Side-chain changes in a minibinder against a Bradyrhizobium carrier domain

The target was a carrier domain-containing protein from Bradyrhizobium, possibly just one domain of it. Its site combined a largely hydrophobic helical surface with loops bearing several acidic residues.

Target sequence: MNGPTTDDVRAFFGAFLNRKLEDRGRHPLRDLPDDYDLLLSGALDSLAFVEMMMAAGEHFDREIDFENLDPEQMTLIGPLCLFVSEQLRPHPS

Starting binder, 84 residues: NKALEAMIKVYDDIIAYLRSLGTEEGRELADRLQEKKRKVLAEYRKKAKKVGSEGEQRELARWLAKQRREALLSLLLFEQKYGQ

Predicted structure:
Amino acid sequence: MNGPTTDDVRAFFGAFLNRKLEDRGRHPLRDLPDDYDLLLSGALDSLAFVEMMMAAGEHFDREIDFENLDPEQMTLIGPLCLFVSEQLRPHPS
Amino acid sequence: NKALEAMIKVYDDIIAYLRSLGTEEGRELADRLQEKKRKVLAEYRKKAKKVGSEGEQRELARWLAKQRREALLSLLLFEQKYGQ
Repeated sequence: MNGPTTDDVRAFFGAFLNRKLEDRGRHPLRDLPDDYDLLLSGALDSLAFVEMMMAAGEHFDREIDFENLDPEQMTLIGPLCLFVSEQLRPHPS
Repeated sequence: NKALEAMIKVYDDIIAYLRSLGTEEGRELADRLQEKKRKVLAEYRKKAKKVGSEGEQRELARWLAKQRREALLSLLLFEQKYGQ
């Protein structure tokens, strides 16, 4: 019945984000609000965002159905983590 | 106009990436996104002429952000289908 939690997904995204920031010589971010926009903030560029999402599927060993992702919320870290964690639940819907 | 610039940058970066792949699938999506960008800019100009209040300016910026995110979604679905 157990799968990765929303906190597990958030930790993965945080680690990915901070690795990209470190590569650019910037300090890591922490305690991000749920409405933090990963692209408008400049934390990720477009290709890095897509790389992160593909890496999530590989890391959690699950094909994530992005067709149902809401375009208005997809770059907001809170809603994104929730969406991904729901895709990772083992229970069939 | 940061929202407009962000939208344009995202479209341009994605289009350039897709064209760099050298595949028919990448070129086809790049062409669709180039046309979408043109239509979004045309619609932006119409909307911007009608905007007066700060609330309307925020709605325009939200609309631009949505257009930018749709380009990101297109690339994501492309990578899931054709990427590794």

The binder met this site mainly through helix 3, with a small contribution from helix 1. All structures and effects on binding were computed, not measured. Each candidate was made from the best design so far, called the reference, and compared with it. Mutations always refer to the binder.

1. L73→R replaced a helix 3 leucine that lay against target F66 and M74. With it in place, predicted binding stayed about level, and the reference was kept. The arginine hydrogen-bonded to the backbone of target E67 and L69 and touched L69, P71 and M74, perhaps compensating for the lost aromatic contact.

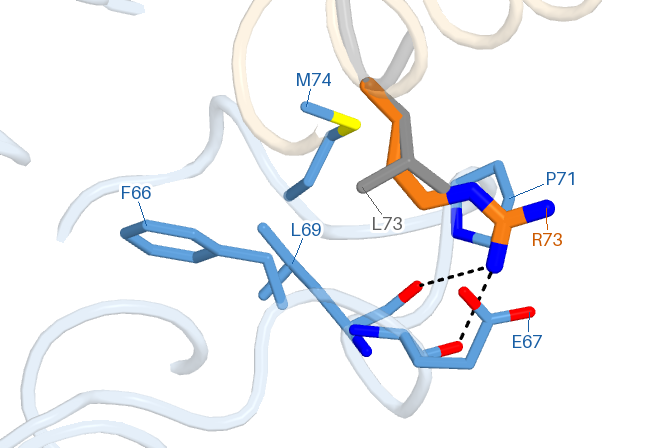
L73→R, with the old side chain in gray, the new one in orange and target F66, E67, L69, P71 and M74 in blue. Only one of the repeated predictions is pictured each time, with dashes for its possible hydrogen bonds; the description keeps to bonds found in a majority of the models.

2. L75→W enlarged a helix 3 residue resting on target V50. Scoring suggested much poorer binding. The complex could not be modelled reliably, so it was only an inference that the bulky indole lacked room.

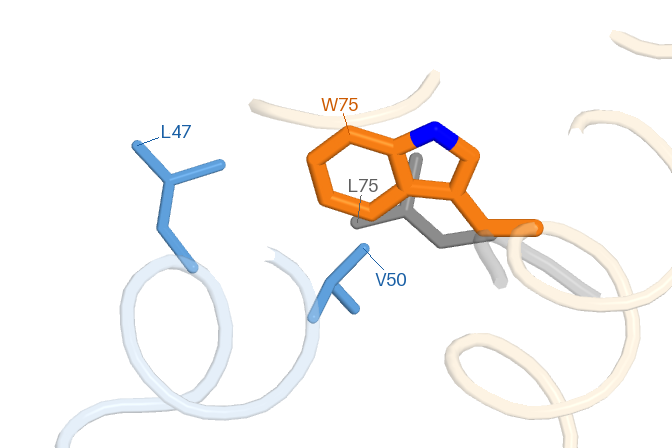
L75→W beside target L47 and V50.

3. R69→L and Q80→W altered two polar residues of helix 3. R69 had touched target P71, E72 and M74, hydrogen-bonding to the E72 backbone, while Q80 had touched target F66 and bonded to the I64 backbone. Predicted affinity was greatly diminished versus the reference. No dependable binding arrangement emerged, and neither mutation could be blamed alone.

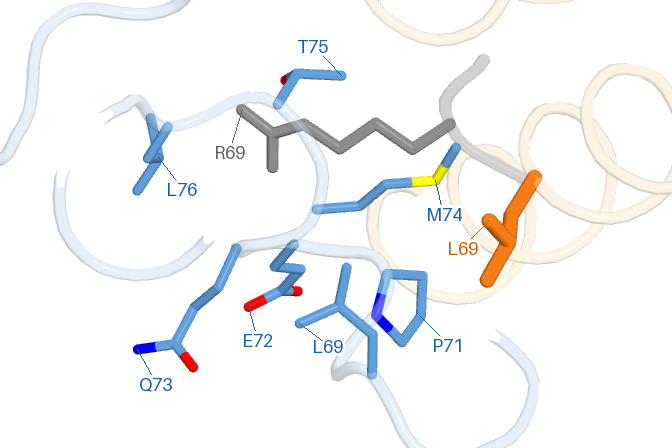
R69→L near target P71, E72, M74 and T75.

4. V10→A shortened a helix 1 residue that only grazed target S46. It was predicted to strengthen binding greatly and was carried forward. Alanine made equally little contact, but binder D13 now met target L47, binder L72 met target F49, and binder K66 formed a salt bridge with target E72, while some other contacts lapsed. The smaller side chain may have let the helices settle differently.

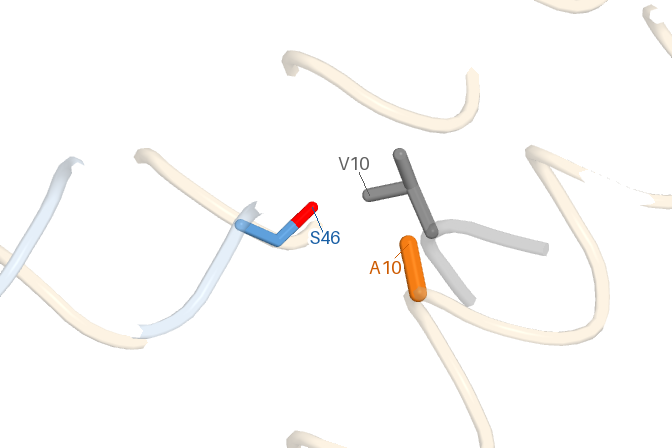
V10→A beside target S46.

5. A65→L and R69→F came together on helix 3. A65 had skimmed target L40, while R69 now bonded to the target P71 backbone, paired with E72 and touched M74 and T75. By prediction this was likely a wash, and the reference stood. The leucine remained peripheral, while phenylalanine lay against target L69, P71 and M74, possibly trading polar contacts for nonpolar ones.

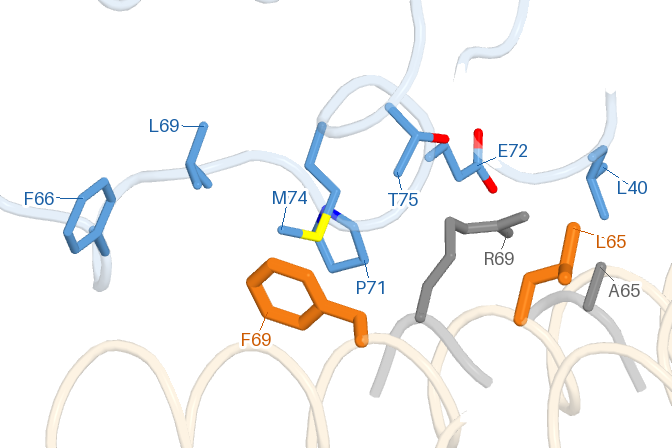
A65→L and R69→F with target L40, L69, P71, E72 and M74.

6. R68→E and R69→P replaced adjacent arginines, the first against target L39 and the second along the target loop from P71 to T75. Scoring placed the pair far below the reference. Glutamate scarcely reached the target, and proline touched only target P71 and M74. Proline may have strained helix 3, or the acidic site may have disfavored glutamate, but the effects were not separated.

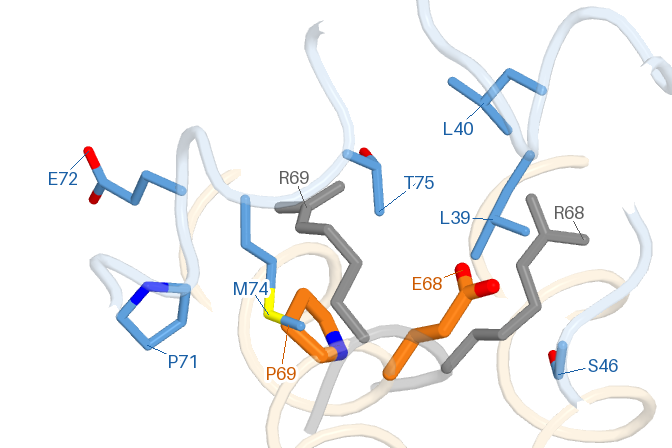
R68→E and R69→P with target L39, S46, P71 and M74.

7. L72→M changed the helix 3 residue seated among target L39, S46, F49 and M74. With methionine in place, predicted binding rose, and this became the reference. It kept the same neighbors, while binder R68 gained a hydrogen bond to target S46. The flexible, unbranched chain plausibly fitted this mostly nonpolar pocket better.

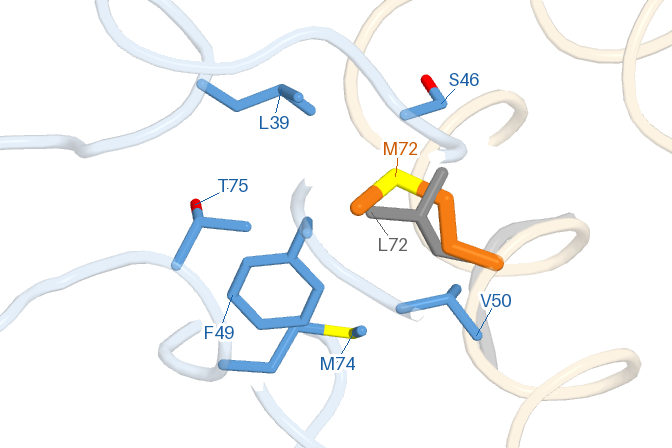
L72→M among target L39, S46, F49 and M74.

8. E70→K and E79→M replaced two helix 3 glutamates, one brushing target P71 and the other lying on target M54. Scoring suggested essentially unchanged binding, and neither was kept. Lysine found no consistent partner and methionine still met target M54, so the interface apparently gained nothing new.

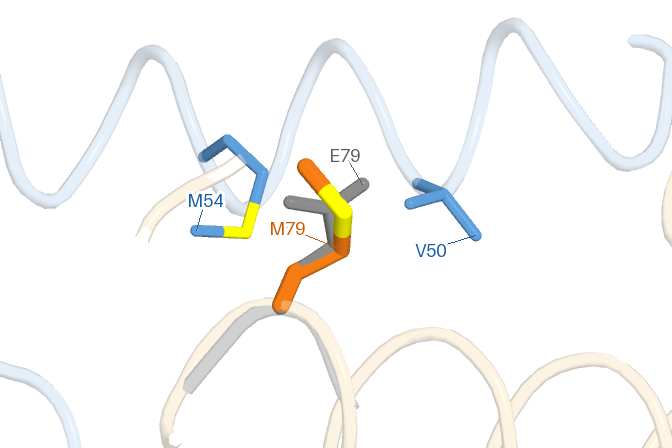
E79→M beside target V50 and M54.

9. R69→V removed the arginine that bonded to target P71 and E72 and touched M74 and T75. Computed affinity was sharply diminished versus the reference. Valine reached only target P71 and M74, and binder M72 and L73 lost contacts with that loop. A β-branched side chain may have disturbed the neighboring packing.

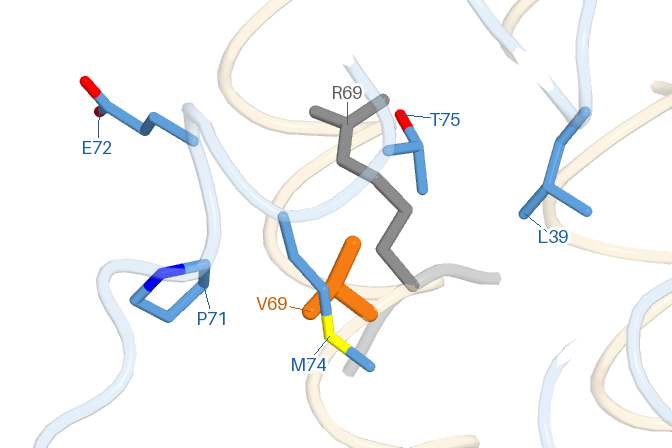
R69→V near target P71, E72, M74 and T75.

10. R69→M exchanged the same loop-binding arginine for an unbranched nonpolar residue. In the model, it weakened binding greatly. Methionine touched target P71, M74 and T75, but the salt bridges from binder positions 66 and 69 to target E72 both disappeared. Uncompensated polar losses were one possible cause, though the contacts did not settle this.

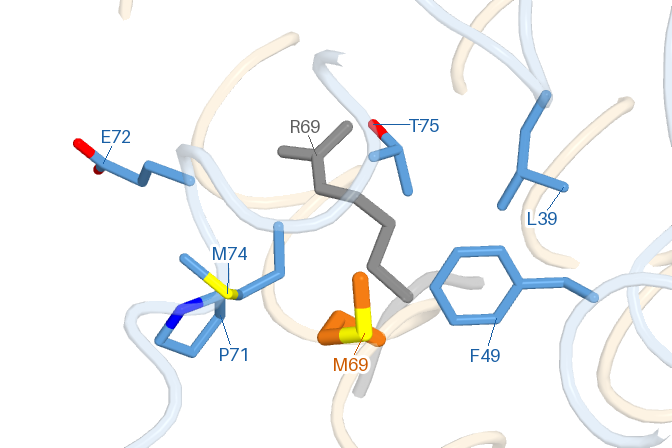
R69→M near target P71, E72, M74 and T75.

11. M72→L and L73→I altered the methionine among target L39, S46, F49 and M74 and the leucine against target L69, P71 and M74. The prediction was a likely setback. Leucine retained only target S46 and M74, and isoleucine only M74. Undoing candidate 7 could have explained the drop, leaving isoleucine's share uncertain.

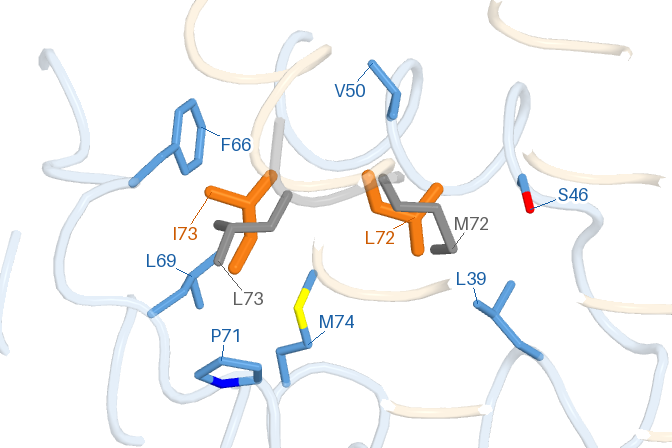
M72→L and L73→I with target L39, S46, L69, P71 and M74.

12. Q80→Y replaced a glutamine near the end of helix 3 that hydrogen-bonded to target D65 and the F66 backbone. Scoring put it far beneath the reference. Tyrosine lay along target E63, I64 and D65 without those bonds, suggesting that this edge suited a compact amide better than a ring.

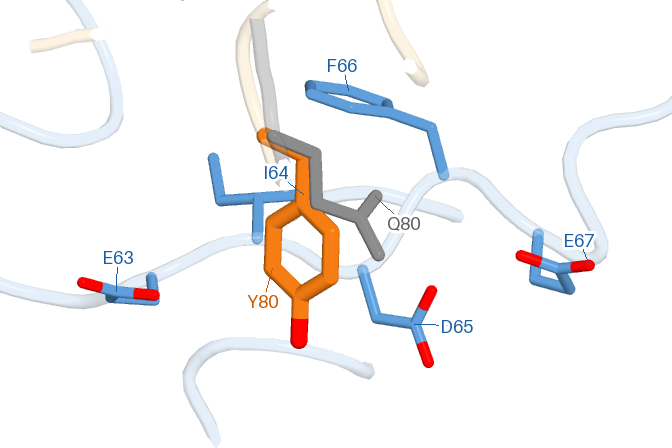
Q80→Y beside target E63, I64, D65 and F66.

13. K66→R and R69→G changed two helix 3 residues salt-bridged to target E72, the second also contacting P71, M74 and T75. With both in place, predicted binding rose, and both entered the reference. R66 lay against target P71 and E72, glycine made hardly any contact, and binder K2 gained a hydrogen bond to the target L40 backbone. Glycine may have made room while R66 covered the loop, but neither was tested alone.

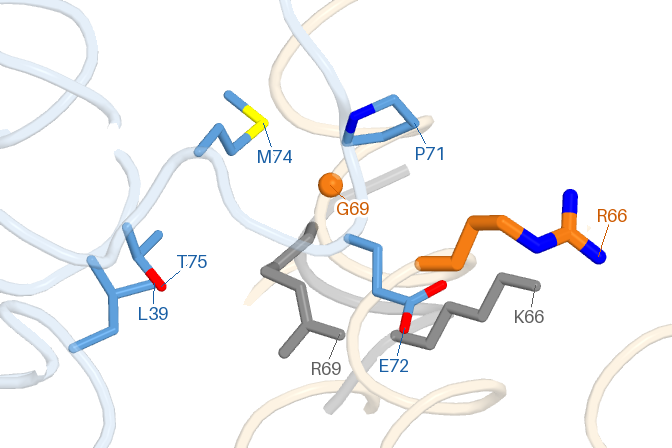
K66→R and R69→G with target P71, E72, M74 and T75.

14. G69→Y and L73→F put rings in place of the glycine skirting target P71 and M74 and the leucine against target L69, P71 and M74. Scoring pointed to far poorer binding. Tyrosine covered the loop and bonded to target T75, while phenylalanine shifted to target F66 and E67. Binder R68 lost its links to target D37 and T75, perhaps because the added bulk displaced the helix.

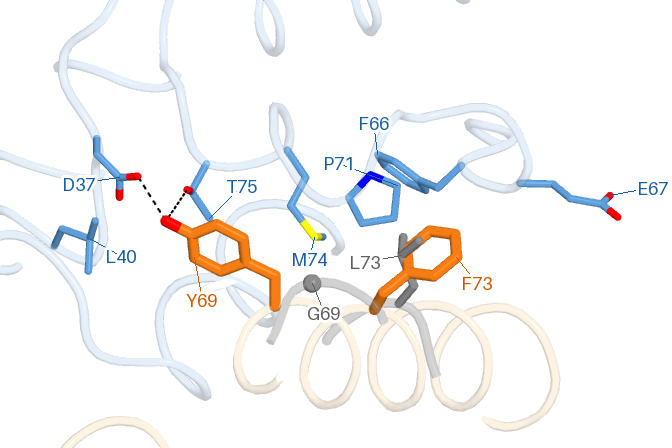
G69→Y and L73→F with target D37, F66, E67, P71, M74 and T75.

15. M72→Q and L73→Y replaced the methionine in the pocket around target F49 and the leucine against target L69, P71 and M74. Expected affinity was greatly diminished versus the reference. The binder docked differently, with glutamine lacking any stable contact and tyrosine meeting target V50, F66, E67 and M74. Polarity at the pocket, bulk beside it, or both could have been responsible.

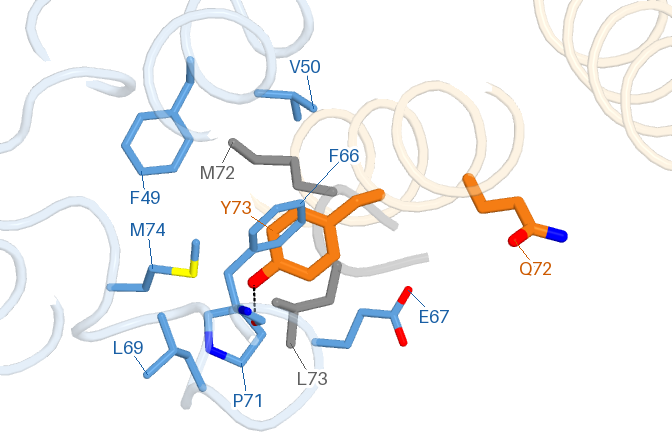
M72→Q and L73→Y with target F49, V50, F66, E67 and M74.

16. R62→Y replaced a helix 3 arginine that touched target E72 and formed a salt bridge with it. It left modelled binding about unchanged and was not kept. Tyrosine still touched that glutamate, suggesting that this charge pair added little.

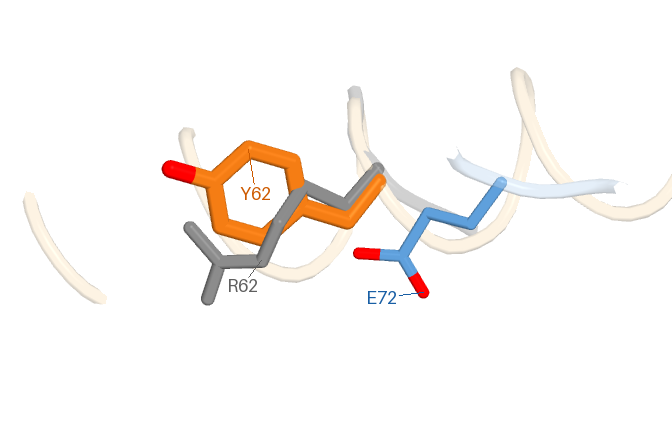
R62→Y beside target E72.

17. G69→V added a side chain where glycine had only brushed target P71 and M74. By prediction it was likely a large setback. Valine contacted both, but binder R68 lost its salt bridge to target D37 and hydrogen bond to target T75. Again, valine seemed to disturb its neighbors' contacts.

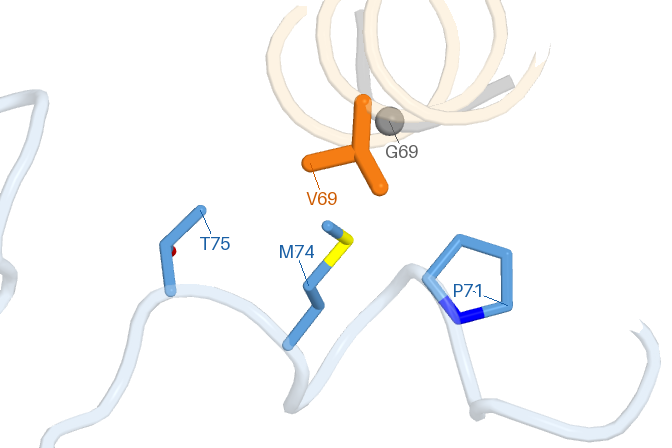
G69→V near target P71, M74 and T75.

The best design overall was candidate 13, carrying V10→A, K66→R, R69→G and L72→M. It was predicted to bind far better than the start, with a confidently modelled interface.

Final sequence: NKALEAMIKAYDDIIAYLRSLGTEEGRELADRLQEKKRKVLAEYRKKAKKVGSEGEQRELARWLARQRGEAMLSLLLFEQKYGQ

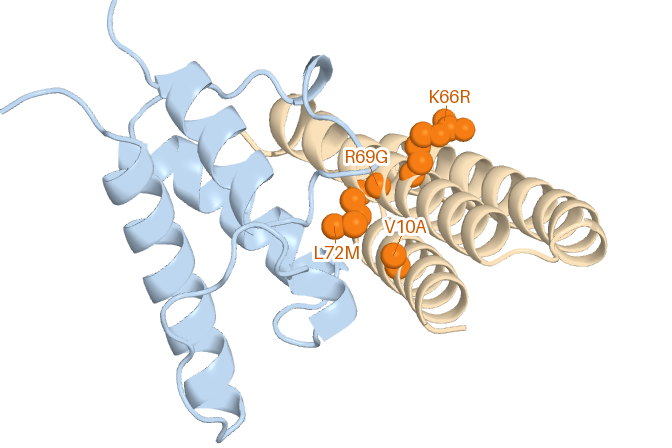
The final complex, with the target in pale blue, the binder in pale orange and side chains that differ from the start as orange spheres.

The predictions favored a nonpolar core on binder helix 3. This meant methionine at 72 among target L39, S46, F49 and M74, and leucines at 73, 75 and 76 covering target P71, M74, V50, M53 and F66, although arginine was tolerated at 73. Around that core, they favored a small alanine at binder position 10, a hydrogen-bonding glutamine at 80, and arginine at 66 paired with glycine at 69, with binder R68 reaching target D37 and T75. Binder positions 62, 70 and 79 tolerated the mutations tried.

The predictions disfavored tryptophan at binder position 75, tyrosine at 80, and valine or methionine at 69. Glutamate at 68, proline, leucine or tyrosine at 69, glutamine at 72, aromatic rings at 73 and tryptophan at 80 also fared poorly, but were tried only in pairs, so the case against each was less certain.